# Nanobody variants against Thymocyte nuclear protein 1

Target, Thymocyte nuclear protein 1: MAERRYWLFKSEPTNYSFQDLLGEEDRTAEWDGVRNYQVRNFMRDEMKVGDGVLFYHSSAKPTAVMGTATVVKEAYPDSTAWEPGAKYYDPKSNPDDPTWLMVDILADQEFNRPVTLQEIKKNPKLQGMMVVKRGVRISIQPVSKEDWDEIIALGMEGQPNS

Starting nanobody, numbered sequentially along the chain: EVQLVESGGGVVQPGRSLRLSCAASGFTFGDIRDHWVRQAPGKGLEWIGNIRNGGRKKYNPSLKSLVTISRDDSTNTLYLQMNSLRAEDTAIYYCARIVIGDVRGKWKGSLSWGKGTLVTVSS

In silico complex, binder last:
Amino acid sequence: MAERRYWLFKSEPTNYSFQDLLGEEDRTAEWDGVRNYQVRNFMRDEMKVGDGVLFYHSSAKPTAVMGTATVVKEAYPDSTAWEPGAKYYDPKSNPDDPTWLMVDILADQEFNRPVTLQEIKKNPKLQGMMVVKRGVRISIQPVSKEDWDEIIALGMEGQPNS
Amino acid sequence: EVQLVESGGGVVQPGRSLRLSCAASGFTFGDIRDHWVRQAPGKGLEWIGNIRNGGRKKYNPSLKSLVTISRDDSTNTLYLQMNSLRAEDTAIYYCARIVIGDVRGKWKGSLSWGKGTLVTVSS
Repeated sequence: MAERRYWLFKSEPTNYSFQDLLGEEDRTAEWDGVRNYQVRNFMRDEMKVGDGVLFYHSSAKPTAVMGTATVVKEAYPDSTAWEPGAKYYDPKSNPDDPTWLMVDILADQEFNRPVTLQEIKKNPKLQGMMVVKRGVRISIQPVSKEDWDEIIALGMEGQPNS
Repeated sequence: EVQLVESGGGVVQPGRSLRLSCAASGFTFGDIRDHWVRQAPGKGLEWIGNIRNGGRKKYNPSLKSLVTISRDDSTNTLYLQMNSLRAEDTAIYYCARIVIGDVRGKWKGSLSWGKGTLVTVSS
């Protein structure tokens, strides 16, 4: 029996925010547009229904983990690769043997407060997280259970809207 | 085999609205994603948007305020409503259908194109 895995998903909030995910009709989004082979392989080979997701706002004020989501559909073809004229179109992706994949995620818990990148960098327990390491540019990153638990504990401190 | 036929193109004055149709035929099994795409003279393809199962829609951000995509599942017909048309909206408009299906435990996709319908916005 495979153990639950945990992931950090980066999104620029001007493109797609955690609030946008919360506002979806079923609180569920297709995580499309992945064009990095390592990230595609994480989704294809390792990511399972029930895995935990830290929803991270990149390039933002604040740059922070905003809440959690759950993987609710395992990797399947990312059809944005075949949307002619679209941003993520890839003319080399063959529908008969799809190169690019996506997963679906369901919003779980909005944090009472953002857990900022600066706060994570200062926390001795979190120094192993990929998100604090220089030069790491992949948009989906594995997270240990210990780091998952600490991030959630931080995010659920205080009163809502703090 | 899916076949797609666009209609409703023609000459229209600036500032007017136009509704394009795309009739789909043939058996389709799987997750259906229907798209509108256009190509202006001398330009590349421009994605307009799509509509998916459950009626969820995505639009090209630059066109979002000008267009509406809808689908009538009972007639298997896709629509593009365009408002406040301008000369730069002159293009051939195509519909396309992407189907994602599970075939014997393996995911596969297919893409079908219409032949296009010409819209000319001219005073």

Every structure and binding outcome here is a computer prediction, not a measurement.

## Step 1: R33K

R33K, in the binder's CDR1, is inferior to the starting design by the score. R33 forms a salt bridge with target E30, whereas the lysine variant cannot be placed reliably on the target. Keeping the positive charge is evidently not enough, and the start remains the running best.

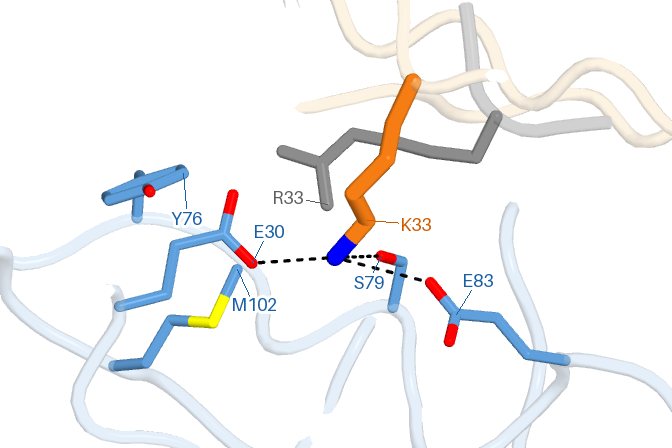
R33K with the old side chain in gray, the new one in orange and target residues, including E30, S79 and E83, in blue. Throughout, dashed lines are the polar contacts of just the one model drawn; the text follows the consensus of the predictions, so the two can differ.

## Step 2: R56N/I98L

By the score, R56N/I98L is far inferior and is dropped. In CDR2, R56 pairs with target E24 and hydrogen-bonds to the target T28 backbone, while I98 in CDR3 rests against target S79 and W82. The variant has no dependable binding mode, and the loss cannot be assigned to either replacement alone.

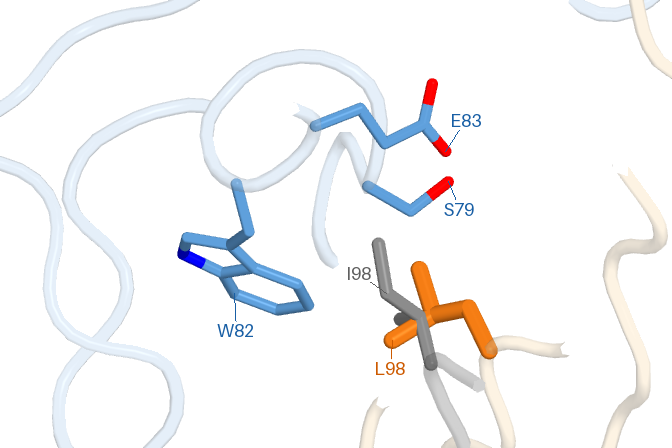
I98L beside target S79, W82 and E83.

## Step 3: G109A

G109A, in CDR3, is far superior by the score and becomes the running best. Alanine keeps the glycine's backbone hydrogen bond with target P95 and adds packing against target W82 and P95. Binder L111 also reaches that proline, and binder R33 gains a hydrogen bond to target S79. The added methyl probably fills a small nonpolar gap between the two target rings.

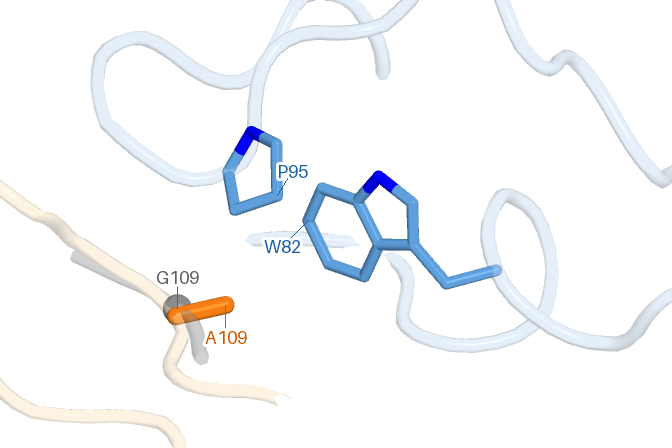
G109A with target W82 and P95.

## Step 4: I100M

The score rates I100M, in CDR3, far inferior to the running best. I100 lies against target P77, but with methionine the binder's placement becomes uncertain. A compact, branched side chain may suit this surface better than a long, flexible one, and isoleucine stays.

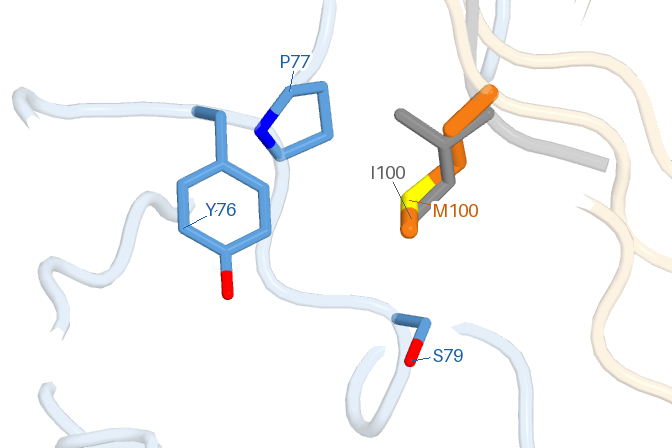
I100M near target Y76, P77 and S79.

## Step 5: D102R

D102R, also in CDR3, proves far superior by the score and is carried forward. Neither residue touches the target consistently, and binder R33 loses its hydrogen bond to target S79, so the contacts do not explain the gain. The charge reversal may favor approach to a site rich in acidic residues.

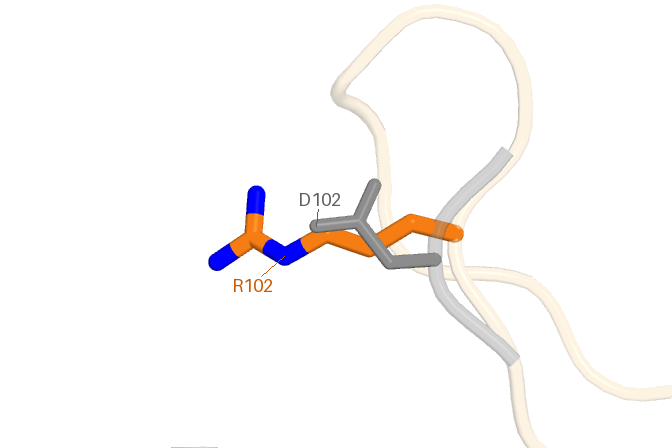
D102R, with no target residue near enough to be drawn.

## Step 6: R56Q

R56Q is inferior by the score, so arginine remains. In the running best, R56 only grazes target T28 and E30, whereas glutamine hydrogen-bonds to the T28 backbone. The new bond may not make up for losing a positive charge near the target's glutamates.

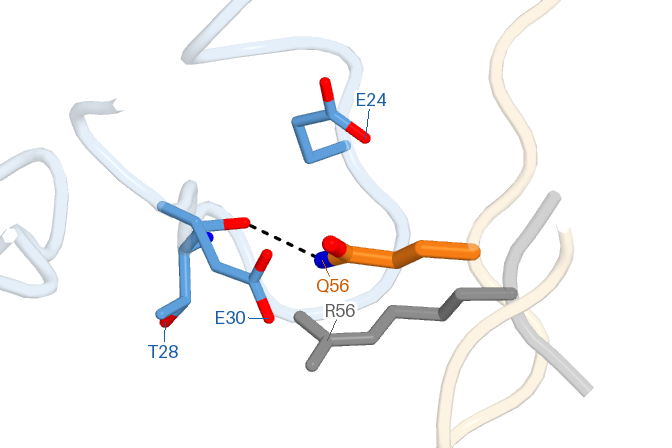
R56Q alongside target E24, T28 and E30.

## Step 7: A109Y

With A109Y, the design is far inferior by the score. Tyrosine retains alanine's contacts, reaches target P98 and hydrogen-bonds to target W82 and S93. Binder K108 gains a salt bridge with target D96, but binder L111 leaves target P95. Despite the added contacts, the large ring probably crowds the loop, and alanine stays.

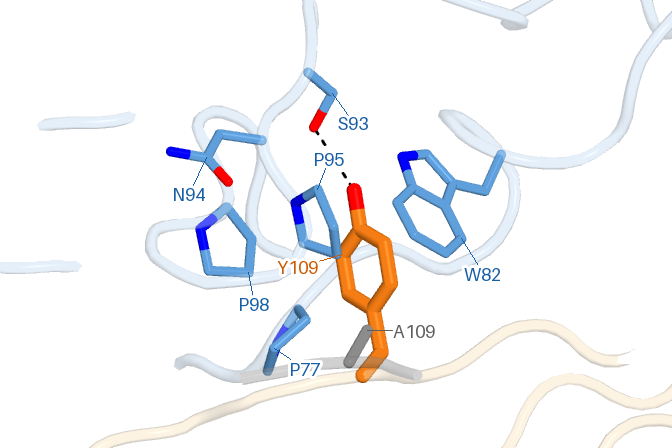
A109Y among target W82, S93, P95 and P98.

## Step 8: I100Y/L111F

The CDR3 pair I100Y/L111F is far inferior by the score and is not kept. Y100 preserves isoleucine's packing against target P77 and S79 and adds hydrogen bonds to that serine. F111 still meets target W82 but loses leucine's contact with target P95. New salt bridges link binder D31 to target K73 and binder R56 to target D26. The aromatic rings may fit poorly, although their effects cannot be separated.

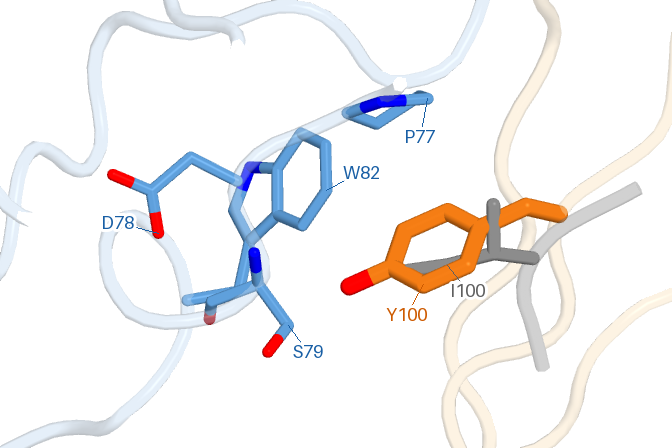
I100Y next to target P77, D78, S79 and W82.

## Step 9: I100W

I100W comes out far inferior by the score, leaving the running best unchanged. Where isoleucine contacts target P77 and S79, tryptophan contacts Y76 and P77. Binder R33 regains its bond to target S79 and binder W107 reaches target P98, but binder L111 loses both target W82 and P95. Bulk at position 100 seems to disturb packing elsewhere in CDR3.

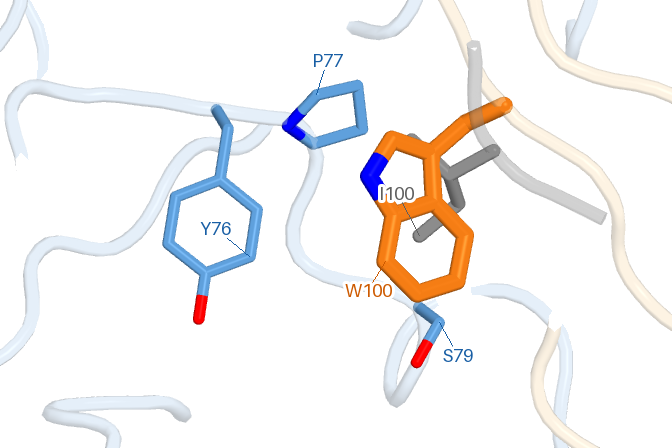
I100W with target Y76, P77 and S79.

## Step 10: W107V/A109M

By the score, W107V/A109M is far inferior, and both CDR3 replacements are discarded. W107 lies against target Y76 and P77 and hydrogen-bonds to the target A75 backbone, while A109 sits against target W82 and P95. No reliable complex emerges for the variant. Crowding at position 109 is plausible, but the smaller residue at 107 could also contribute.

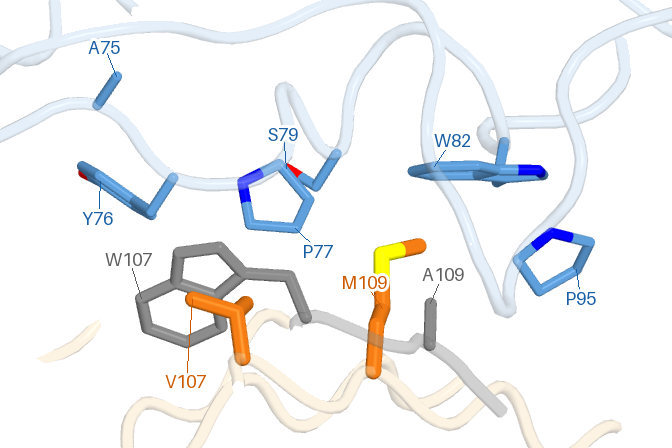
W107V/A109M near target Y76, P77, W82 and P95.

## Step 11: R33S

R33S is about level with the running best by the score and is not adopted. Serine gives up the salt bridge with target E30 and only brushes target S79. Meanwhile, binder D31 and R52 gain salt bridges with target K73 and D32 respectively, and binder R56 settles against target E24. The original bridge appears dispensable, perhaps because these contacts compensate.

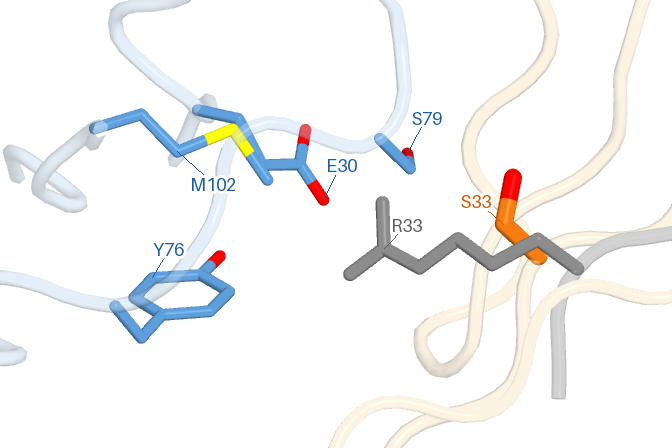
R33S beside target E30, Y76 and S79.

## Step 12: W107M

W107M leaves the score essentially unchanged, and tryptophan stays. Methionine keeps the contact with target P77 but loses the packing against target Y76 and the hydrogen bond to the target A75 backbone. Covering the proline may be the main job of this position.

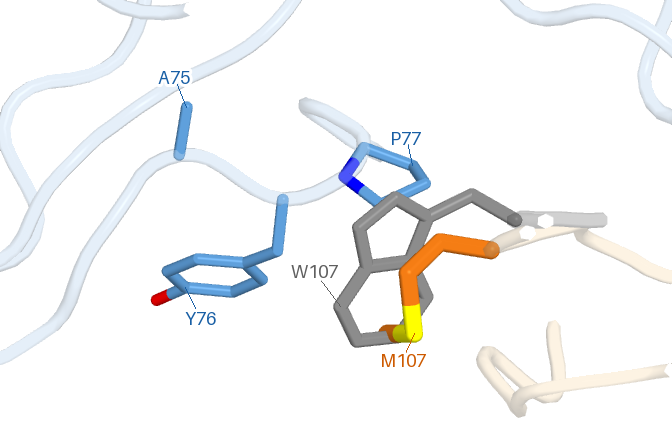
W107M with target A75, Y76 and P77.

## Step 13: A109L

The score marks A109L as far inferior, so alanine is retained. Leucine keeps alanine's contacts and adds target P77 and P98, and binder K108 pairs with target D96. However, binder L111 comes away from target W82 and P95. As with tyrosine, a larger residue at 109 appears to gain contacts at the expense of L111.

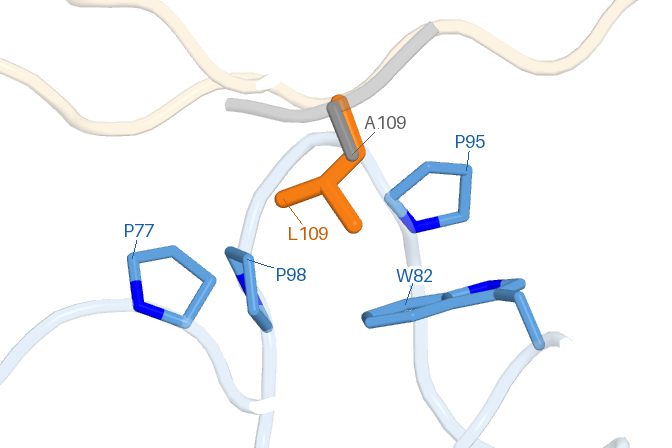
A109L among target P77, W82, P95 and P98.

## Step 14: R33H/G101Y

R33H/G101Y is superior by the score and becomes the running best. H33 trades arginine's salt bridge with target E30 for hydrogen bonds and packing with target S79 and E83. Target E83 also gains a hydrogen bond from binder W47 and packing from binder N50, while binder D31 pairs with target K73.

Position 101 in CDR3 makes no lasting target contact as either glycine or tyrosine. The polar network around histidine is a plausible source of the gain, but tyrosine could also influence loop shape, and neither replacement is tested alone.

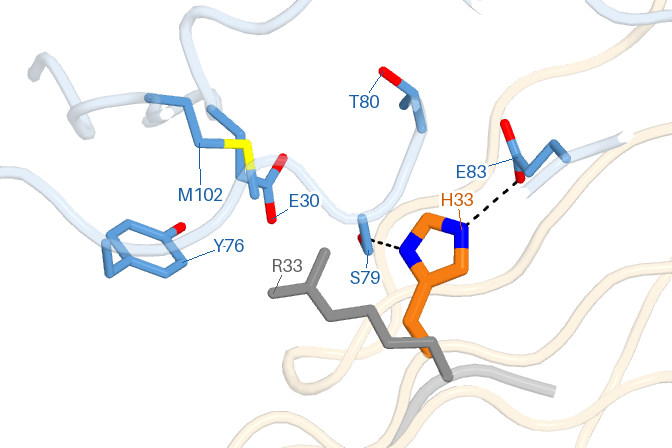
R33H near target E30, S79, T80 and E83.

## Step 15: W107Y

By the score, W107Y is on a par with the running best, which keeps tryptophan. Tyrosine covers the same target residues, Y76 and P77, although binder I100 loses contact with target S79. A smaller aromatic ring seems sufficient here.

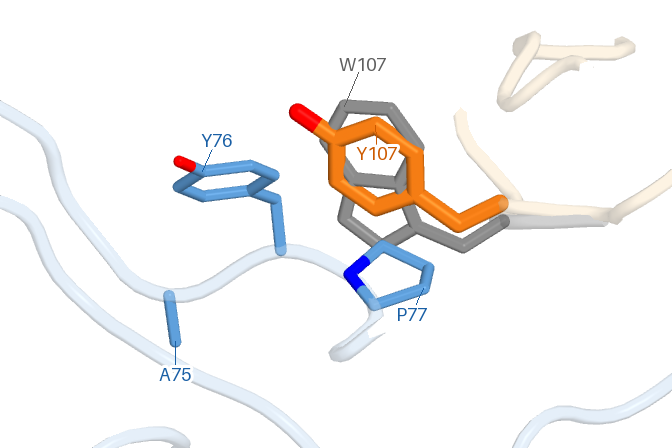
W107Y alongside target A75, Y76 and P77.

## Step 16: W107F

W107F is roughly equivalent by the score and is not carried forward. Like tryptophan, phenylalanine rests against target Y76 and P77. Target S79 loses its hydrogen bond with binder H33 and its packing with binder I100, at no clear cost. The side chain at 107 apparently needs no polar group.

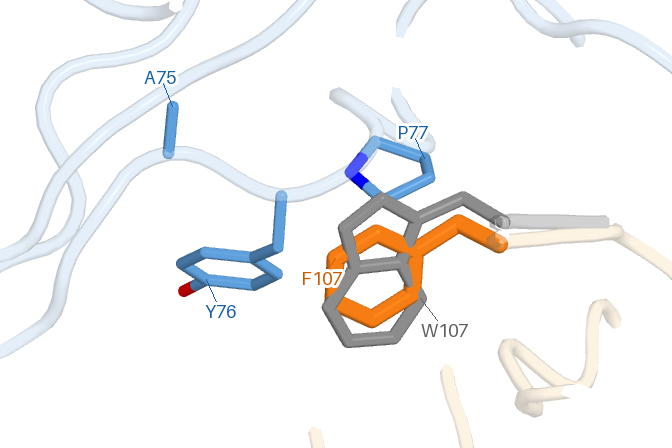
W107F beside target A75, Y76 and P77.

## The overall best design

The design from step 14 is the overall best. It carries R33H/G101Y/D102R/G109A, is far superior to the start by the score, and has a confidently predicted interface.

Final sequence: EVQLVESGGGVVQPGRSLRLSCAASGFTFGDIHDHWVRQAPGKGLEWIGNIRNGGRKKYNPSLKSLVTISRDDSTNTLYLQMNSLRAEDTAIYYCARIVIYRVRGKWKASLSWGKGTLVTVSS

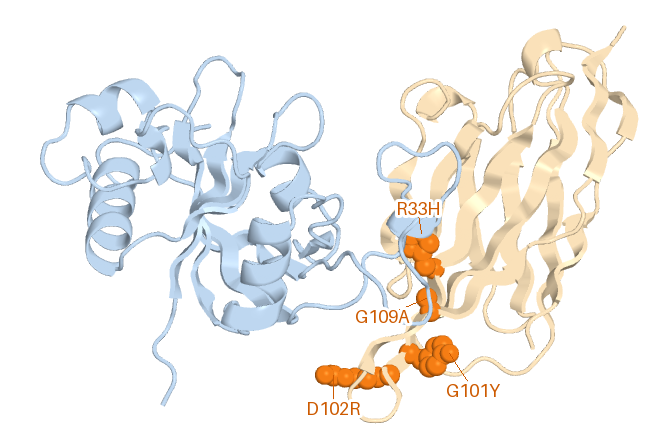
The whole final complex, with the target in pale blue, the binder in pale orange and the R33H/G101Y/D102R/G109A side chains as orange spheres.

## What this target wants from a binder

The predictions favor a closely fitted, nonpolar CDR3 face against target Y76, P77, W82 and P95, supplied by binder I98, I100, W107, A109 and L111. Alanine at 109 is strongly preferred to glycine, leucine or tyrosine, as is isoleucine at 100 to methionine or tryptophan. Position 107 is more tolerant, accepting tryptophan, tyrosine, phenylalanine or methionine.

On the acidic part of the site, the favored model places binder R52, R56 and K58 against target E30 and D32, with arginine preferred to glutamine at 56. Binder H33, H35, W47 and N50 surround target E83, although H33 is supported only together with Y101. Framework residues L45 and W113 cover target P84 but are never varied. At binder position 102, arginine gives much better predicted binding than aspartate without any stable contact.

The predictions argue against lysine at 33 and against bulky residues at 100 or 109, whose added contacts do not pay off and tend to come with lost packing by binder L111.